Client: The target is effector-associated domain 2-containing protein from Amycolatopsis, possibly one domain of the full protein. The binder is a nanobody of 112 residues. Here are the two sequences.
Target: MDSPFFRLVNALDAVPCIAGQSSRDLVIGQLRPAISGAIRYHAQRRLQVIEILRACLDHQGGVQELLTILAELEGDSLPLRRLVETFCEVLPRMGG
Starting nanobody: EVQLVESGGGLVQAGGSLRLSCVASGITLGDNFLAWYRQPPGNERDWVATIDPFFTLEADSVKGRFTVSRDNAKNTLYLQMNSLEPEDTATYYCWDFNEKIWGQGTLVTVSS

Modelled complex:
């Protein structure tokens, strides 16, 4: 079993609008500057997903912003539902 | 100040129903991703149900029995709990993903 963080990485990586670089760049661009500016660029998809997730977890309201953007782009989809469920399952175990 | 206050807990017989409320003050819940969690005695906090503008989700253990809803006019999140079982005994908390805050909790005790 993967760590709570990598469970989230796997769930985020499964979202279709994360799969394509242009839609992934759109997601990053919709985040507020404090978050988007903290995301280091990686050409490799999985590394870029890790950076997106880390930045959103590190900032107040970042998870809410990410989920809202994904919902606006994807609508109600099974991968998005799974991502939300994963956040809900792991967040109590990740916080101090 | 920003606060979430849960209420509606109590003692109920197995098979019974309760409706929990989570009232927010200092913020507007609006379209936030919101969740209910529960902490059984001596255990960690477990996810129960989530609502956002597009869909609701329930943990497998409560699916079909619990329903989450929101009334934005009252700035309130609800959890309707039906067909309660002793295993549902816990302190119930609400969570706001935007504010990253917990309420104080409301105790539900389900007796057999």
């Amino acid at each position: 079993m993967d760590s709570p963080f990598f469970r989230l990485v796997n769930a985020l990586d499964a979202v279709p609008c994360i799969a394509g670089q242009s839609s992934r760049d759109l997601v990053i661009g919709q985040l507020r500057p404090a978050i988007s500016g903290a995301i280091r660029y990686h050409a490799q998809r999985r590394l870029q997903v890790i950076e997106i997730l880390r930045a959103c977890l590190d900032h107040q309201g970042g998870v809410q912003e990410l989920l809202t953007i994904l919902a606006e782009l994807e609508g109600d989809s099974l991968p998005l539902r799974r991502l939300v469920e994963t956040f809900c399952e792991v967040l109590p175990r990740m916080g101090g | 100040e920003v606060q979430l206050v849960e209420s509606g807990g109590g003692l109920v017989q197995a098979g019974g129903s309760l409706r929990l409320s989570c009232v927010a003050s200092g913020i507007t819940l609006g379209d936030n991703f919101l969740a209910w969690y529960r902490q059984p005695p001596g255990n960690e906090r477990d996810w129960v149900a989530t609502i956002d503008p597009f869909f609701t989700l329930e943990a497998d253990s409560v699916k079909g029995r619990f329903t989450v809803s929101r009334d934005n006019a009252k700035n309130t999140l609800y959890l309707q709990m039906n067909s309660l079982e002793p295993e549902d005994t816990a302190t119930y908390y609400c969570w706001d993903f935007n504010e990253k805050i917990w309420g104080q909790g409301t105790l539900v005790t389900v007796s057999s």
What should I know about the target's site, and how far can I trust what you say about it?

Consultant: Every structure and every ranking here is computed; nothing has been tested at the bench, so treat each effect as a model's prediction. Residues are numbered sequentially along each chain, not by an antibody scheme.

The site is mostly helical. Its nonpolar part includes Val63, Leu67, Ala71, Leu80, Val84, Phe87, Cys88, Leu91 and Pro92. Charged residues sit among these, notably Arg81, Glu85, Glu89 and Arg93, and a loop contributes Gln60 and Gly61.

Client: How does the starting nanobody sit on that surface?

Consultant: All three CDRs and part of the framework take part. In CDR1, Phe33 rests against the target's Gln64, Leu67 and Val84, and its backbone hydrogen-bonds to Gln64. In CDR2, Phe54 meets Ala71, Phe55 covers Asp76, Leu80, Arg81 and Val84, and Leu57 lies on Arg81, Val84 and Glu85. In CDR3, Phe97 reaches Val63, Leu67, Cys88 and Leu91. From the framework, Glu44 and Asp46 form salt bridges with the target's Arg93, while the side chain of Tyr37 hydrogen-bonds to the backbone of Cys88.

Client: The first step combines p.Phe33Leu + p.Phe97Leu + p.Glu99Thr, one replacement in CDR1 and two in CDR3. What happens?

Consultant: Predicted affinity rises, and the triple mutant becomes the current lead. The contacts don't show why. Leu33 keeps the backbone hydrogen bond to the target's Gln64 but loses the packing Phe33 had. Leu97 touches Val63 and Gln64, a smaller area than Phe97 covered. Thr99 sits near Gln60 without the backbone hydrogen bond that Glu99 made. The three changes arrive together, so none can be credited alone.

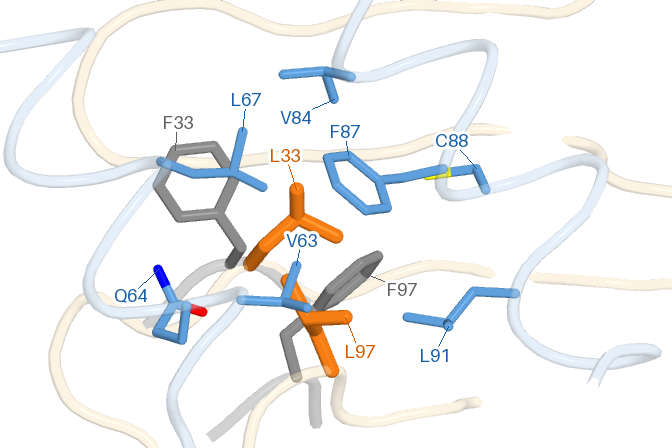
p.Phe33Leu and p.Phe97Leu, with the old side chains in gray, the new ones in orange and target residues in blue, including Val63, Gln64, Leu67, Val84 and Cys88. Each close-up shows one of several predicted models, with close polar atoms joined by dashes; a bond that most other predictions lack is treated as absent in the text.

Client: Next is p.Leu57Arg, in CDR2. Does a long, positively charged side chain work there?

Consultant: It ranks far worse in the predictions, so the current lead stays. Leu57 lies across the target's Arg81, Val84 and Glu85; Arg57 keeps only Val84. A likely reason is charge: the new side chain is placed against a nonpolar valine, with the target's own positive Arg81 close by. Glu85 might have been a partner, but no contact with it is predicted. Leu97 also loses its contact with Gln64.

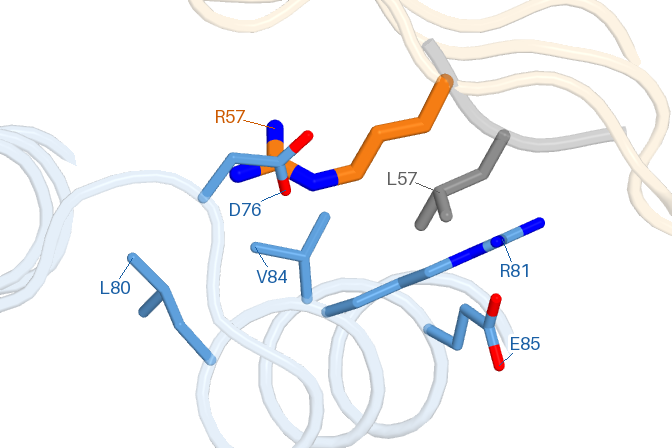
p.Leu57Arg beside the target's Arg81, Val84 and Glu85.

Client: And p.Phe55Ser, also in CDR2?

Consultant: The predicted effect is negative, and the replacement is not carried forward. Phe55 covers the target's Asp76, Leu80, Arg81 and Val84, whereas Ser55 holds no steady contact with any of them. Serine is probably too small and too polar to cover Leu80 and Val84. Two backbone hydrogen bonds disappear as well, from Thr56 to Arg81 and from Asn98 to Gln60.

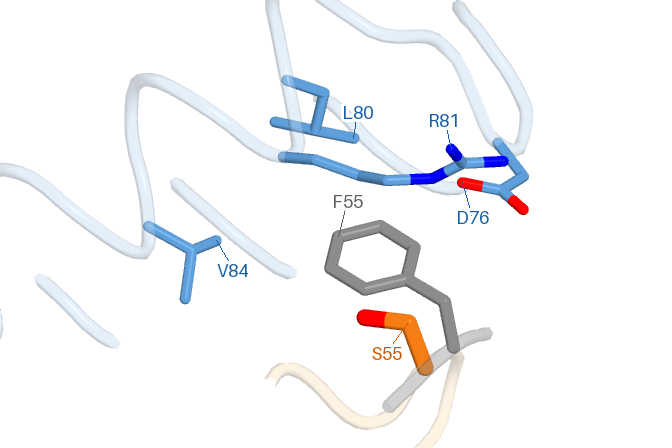
p.Phe55Ser facing the target's Asp76, Leu80, Arg81 and Val84.

Client: The next step is p.Asn32Ser + p.Leu97Trp + p.Thr99Gln, spanning CDR1 and CDR3. Where does it land?

Consultant: Level with the current lead in predicted affinity, so the lead stays as it is. Residue 32 is only close to the target's Gln64, before and after. Trp97 keeps Val63, gives up Gln64 and gains Phe87 and Leu91. Gln99 makes a backbone hydrogen bond to Gln60, but Asn98 loses its own bond to that residue. Gains and losses may offset each other, though the combination can't show which matter.

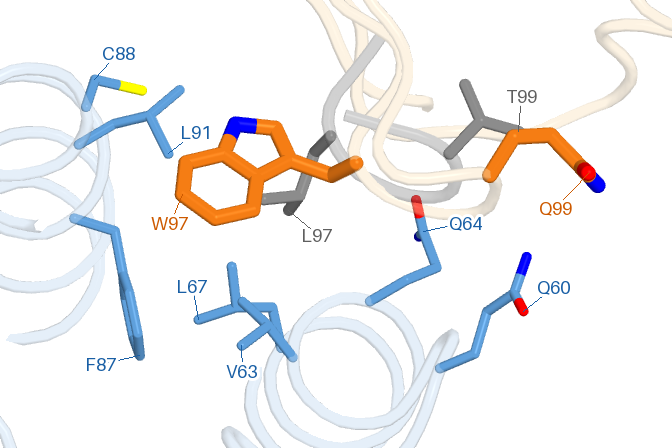
p.Leu97Trp and p.Thr99Gln near the target's Gln60, Val63, Phe87 and Leu91.

Client: Now p.Lys100Asp, late in CDR3. That reverses a charge.

Consultant: It is predicted to bind more tightly, and it becomes the current lead. The contacts offer no explanation. Lys100 only comes close to the target's Leu57 and Leu91, Asp100 has no steady contact at all, and Asn98 loses its backbone hydrogen bond to Gln60. Since this is a single replacement, the gain does belong to position 100, even though its cause is unclear.

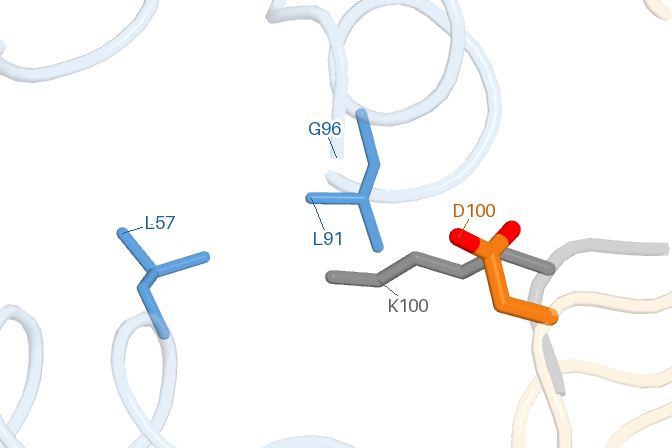
p.Lys100Asp near the target's Leu57, Leu91 and Gly96.

Client: What about p.Asn32Asp, in CDR1?

Consultant: No clear change in predicted affinity, so the current lead remains. Both Asn32 and Asp32 sit at the margin, near the target's Gln64 without firm contact. Leu33 loses its contact with Val84. Position 32 probably has little influence because it engages the target so lightly.

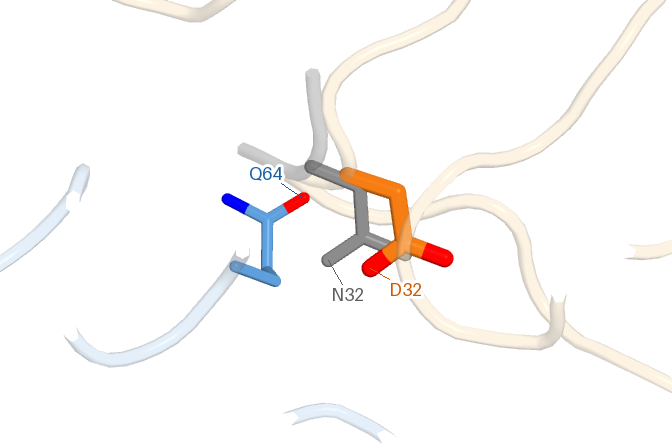
p.Asn32Asp beside the target's Gln64.

Client: Next, p.Asn32Gln + p.Leu97Ser + p.Thr99Tyr.

Consultant: This one is expected to be a weaker binder, and the current lead stays. Ser97 keeps the target's Gln64 but loses Val63, as one might expect of a small, polar side chain. Neither Gln32 nor Tyr99 holds a steady contact. Trp47 gains Glu89, and Trp95 gains Gln64 and Phe87. Against that, backbone hydrogen bonds are lost from Leu33 to Gln64, from Arg45 to Arg93 and from Thr56 to Arg81. The blame can't be divided among the three replacements.

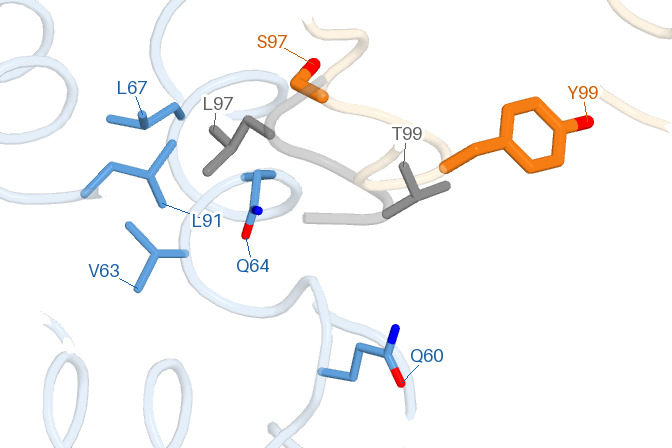
p.Leu97Ser and p.Thr99Tyr near the target's Gln60, Val63 and Gln64.

Client: Then p.Asn32Leu + p.Phe54Thr + p.Phe55Gln, which removes both CDR2 phenylalanines.

Consultant: Predicted affinity falls sharply, and nothing is carried forward. The model no longer places these residues reliably, so their new contacts can't be read. In the current lead, Phe54 meets the target's Ala71 and Gly75, and Phe55 covers Asp76, Leu80, Arg81 and Val84. Swapping two aromatic side chains for polar ones plausibly weakens that nonpolar contact, but this step can't separate the two positions or rule out an effect from Leu32.

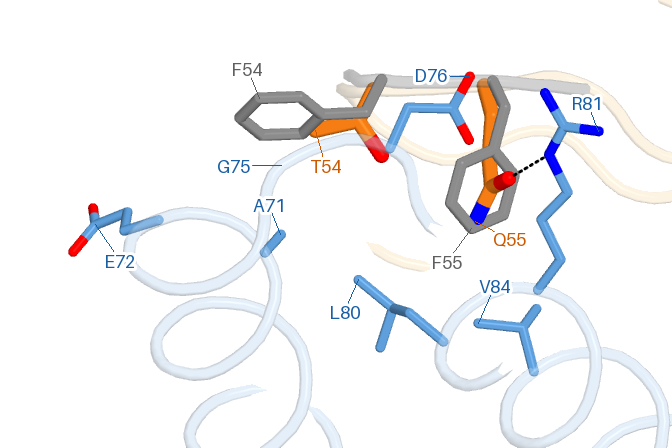
p.Phe54Thr and p.Phe55Gln near the target's Ala71, Gly75, Leu80, Arg81 and Val84.

Client: The next step is p.Leu33Phe, which restores the original CDR1 residue.

Consultant: It ranks worse by prediction, so Leu33 stays in the current lead. Phe33 keeps the backbone hydrogen bond to the target's Gln64 and the contact with Val84, and adds packing against Gln64 and Leu67. More contact comes with a poorer ranking, so the contacts don't explain this result. It does isolate position 33: in this background, leucine is favored over phenylalanine.

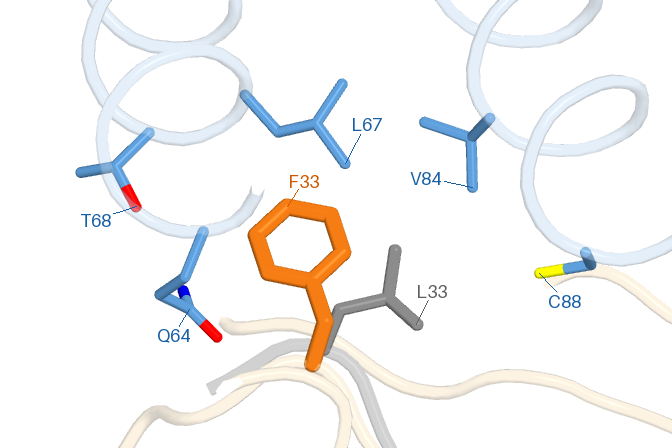
p.Leu33Phe near the target's Gln64, Leu67 and Val84.

Client: And p.Phe54Gln by itself?

Consultant: Predicted affinity is essentially unchanged, and the current lead stays. Gln54 keeps the target's Ala71 and loses Gly75. With so small a contact to begin with, this position may simply tolerate a polar side chain.

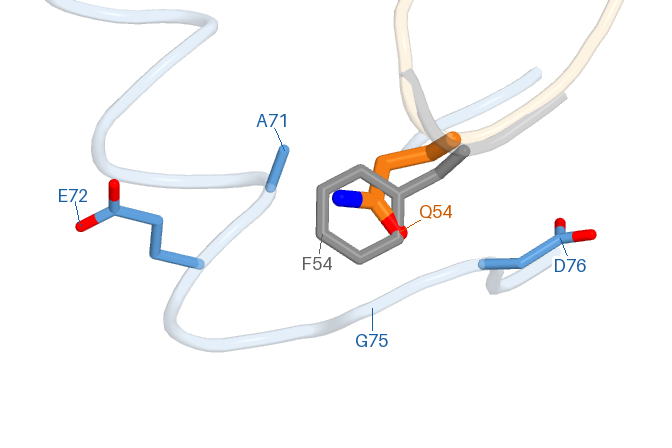
p.Phe54Gln beside the target's Ala71 and Gly75.

Client: Now p.Leu57Phe + p.Asn98Gln + p.Asp100Asn, one replacement in CDR2 and two in CDR3.

Consultant: The trio is predicted to bind more weakly, so the current lead holds. Phe57 keeps the target's Val84 and Glu85 but loses Arg81. Gln98 still meets Gln64 and adds a hydrogen bond, backbone to backbone, with Gly61. Asn100, like Asp100, has no steady contact. Elsewhere, Thr56 loses its backbone hydrogen bond to Arg81. The larger side chain at 57 may fit less well, but the step doesn't isolate it.

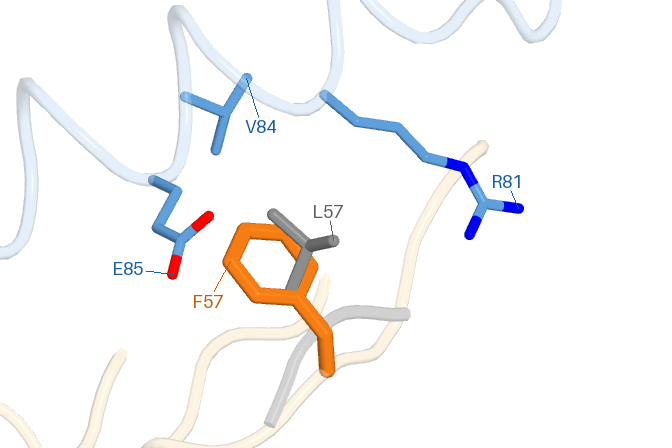
p.Leu57Phe near the target's Arg81, Val84 and Glu85.

Client: Back to CDR1 with p.Leu33Met. Methionine is also nonpolar, only longer and more flexible.

Consultant: Its predicted effect is negative, and Leu33 stays. Met33 keeps both the backbone hydrogen bond to the target's Gln64 and the contact with Val84, and even adds Cys88. Nothing in those contacts accounts for the drop.

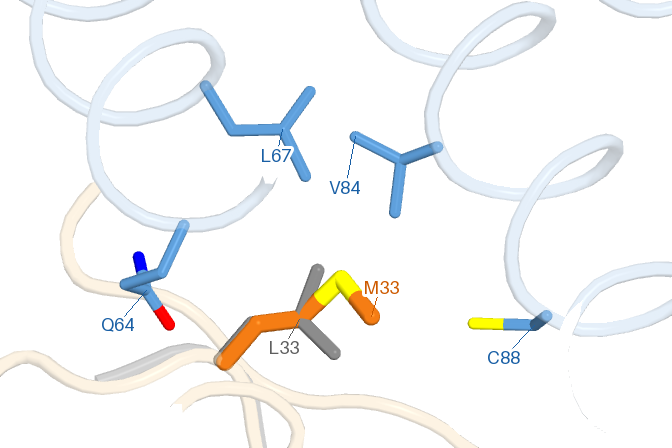
p.Leu33Met near the target's Gln64, Val84 and Cys88.

Client: Next is p.Asp52Thr, in CDR2, which removes a negative charge.

Consultant: It ranks better in the predictions and becomes the current lead. Residue 52 lies close to the target's Val84 both before and after, without firm contact. An uncharged side chain probably suits that nonpolar neighbor better than an acid does. Elsewhere, Tyr37 gains Leu91, Trp47 gains Glu89 and Trp95 gains Phe87, while Trp102 loses Pro92.

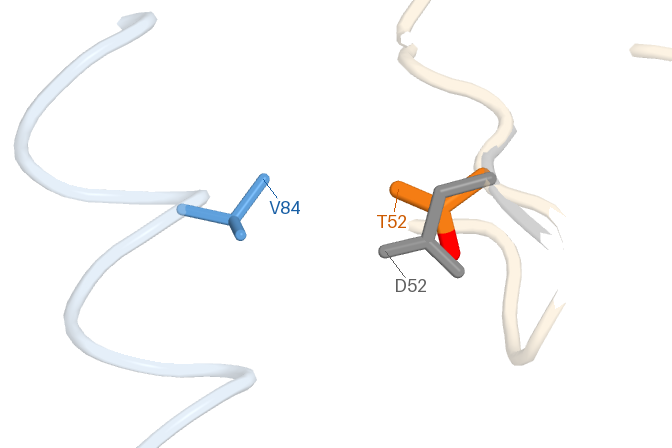
p.Asp52Thr beside the target's Val84.

Client: Then p.Leu97Phe, which puts the original CDR3 aromatic back.

Consultant: Expect a weaker binder, according to the model; Leu97 is kept. Leu97 touches the target's Val63, Gln64 and Phe87, while Phe97 shifts to Leu67 and Cys88. Leu33 gains Leu67, but Tyr37 loses Leu91, Trp47 loses Glu89 and Phe54 loses Gly75. The bulkier ring may disturb its surroundings, though that is only an inference.

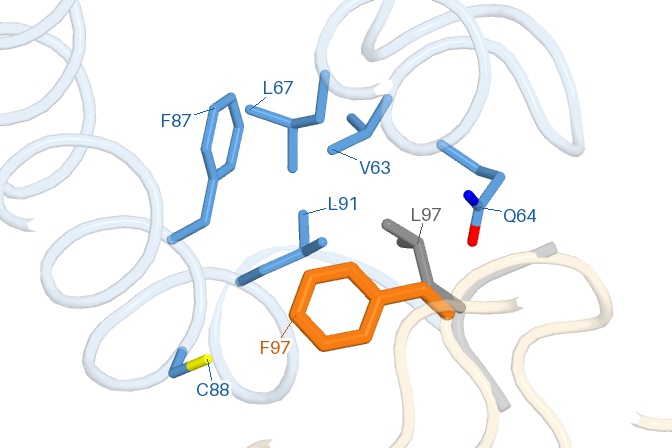
p.Leu97Phe near the target's Val63, Gln64, Leu67, Phe87 and Cys88.

Client: What does p.Asn98Tyr do, one residue further along CDR3?

Consultant: It makes no clear difference to predicted affinity, so the current lead is unchanged. Tyr98 keeps the target's Gln64, touches Gly61 and forms a backbone-to-backbone hydrogen bond with it. Phe54 loses Gly75. The added contacts bring no predicted benefit, and the model doesn't show why.

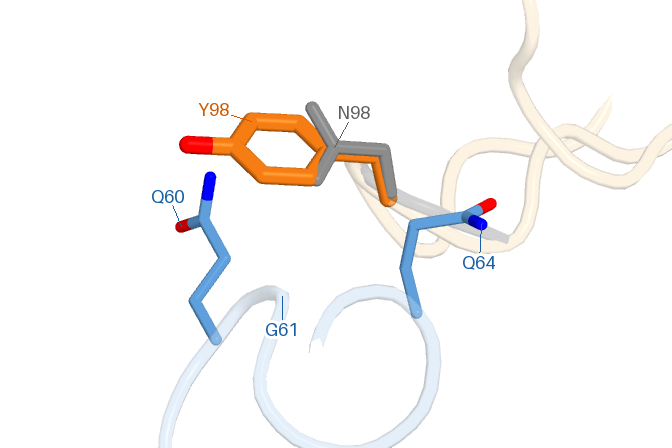
p.Asn98Tyr near the target's Gln60, Gly61 and Gln64.

Client: And p.Leu57Trp, a large aromatic in CDR2?

Consultant: Predicted affinity drops by a wide margin, and Leu57 stays. Trp57 keeps the target's Arg81 and Glu85 and adds a hydrogen bond to Glu85, but loses Val84. Tryptophan is probably too large for this spot, and the extra hydrogen bond doesn't make up for it. Tyr37, Trp47 and Phe54 also lose contacts, with Leu91, Glu89 and Gly75 respectively.

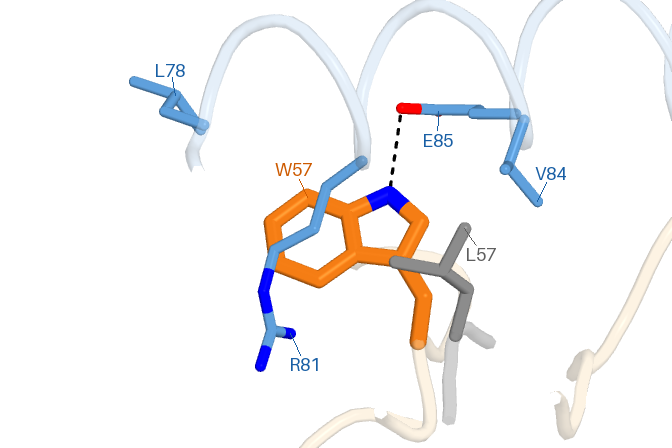
p.Leu57Trp near the target's Arg81, Val84 and Glu85.

Client: Next, p.Phe55Ile, which keeps position 55 nonpolar but removes the ring.

Consultant: It ranks worse in the predictions, so Phe55 remains. Ile55 keeps the target's Leu80 and Arg81 but loses Asp76 and Val84. Being smaller and not aromatic, isoleucine probably covers too little of this patch. Some contacts shift elsewhere: Trp95 and Trp102 gain Pro92, while Tyr37 loses Leu91 and Trp47 loses Glu89.

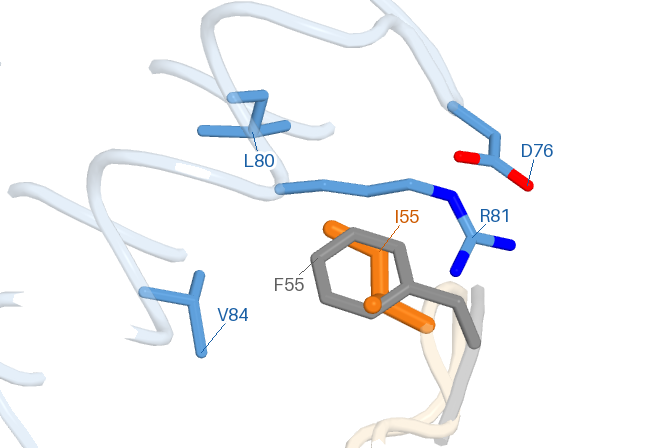
p.Phe55Ile facing the target's Asp76, Leu80, Arg81 and Val84.

Client: Which design comes out on top?

Consultant: The lead set by p.Asp52Thr is the overall best. Relative to the start it carries p.Phe33Leu + p.Asp52Thr + p.Phe97Leu + p.Glu99Thr + p.Lys100Asp, and its predicted affinity is far better than that of the starting nanobody.
Best design: EVQLVESGGGLVQAGGSLRLSCVASGITLGDNLLAWYRQPPGNERDWVATITPFFTLEADSVKGRFTVSRDNAKNTLYLQMNSLEPEDTATYYCWDLNTDIWGQGTLVTVSS

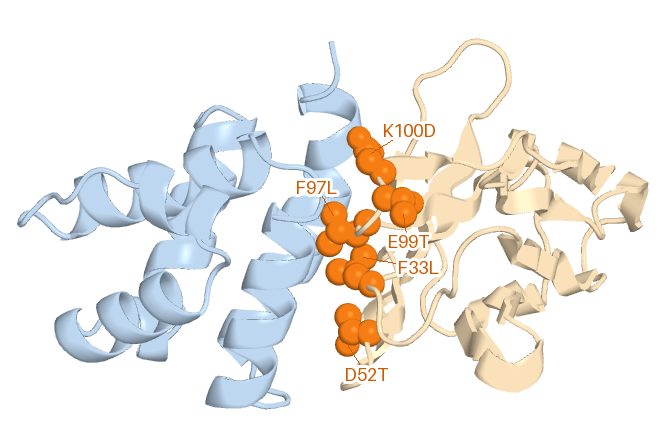
The whole complex of the best design, with the target in pale blue, the nanobody in pale orange and the side chains that differ from the start as orange spheres.

Client: So what does this target want from a binder?

Consultant: The predictions favor a well-fitted nonpolar center in CDR2. Position 55 wants a phenylalanine over the target's Asp76, Leu80, Arg81 and Val84: serine and isoleucine each rank worse, and glutamine appears only in a combination that falls sharply. Position 57 wants leucine against Arg81, Val84 and Glu85. Arginine and tryptophan there are both strongly unfavorable, and phenylalanine belongs to a weaker trio.

Position 33 favors leucine over phenylalanine or methionine, although the contacts don't say why. Position 97 favors leucine over phenylalanine. Tryptophan is tolerated there within a combination, while serine appears in a weaker one.

Near Val84, position 52 does better with threonine than with aspartate. At position 100, aspartate is preferred to lysine for reasons the model leaves open. Positions 32, 54 and 98 look more forgiving: Asp32, Gln54 and Tyr98 each leave the ranking about level.

Client: And what should I keep or avoid?

Consultant: Keep the acidic pair, Glu44 and Asp46, whose predicted salt bridges with the target's Arg93 make chemical sense, although neither residue is varied here. Asp60 lies close to the target's Glu85, a pairing of like charges that is also unexplored.

Avoid small or polar side chains at 55, and charge or excess bulk at 57. Don't choose a replacement just because it adds contacts, either: Phe33, Met33 and Trp57 all gain some, and all are predicted to bind more weakly.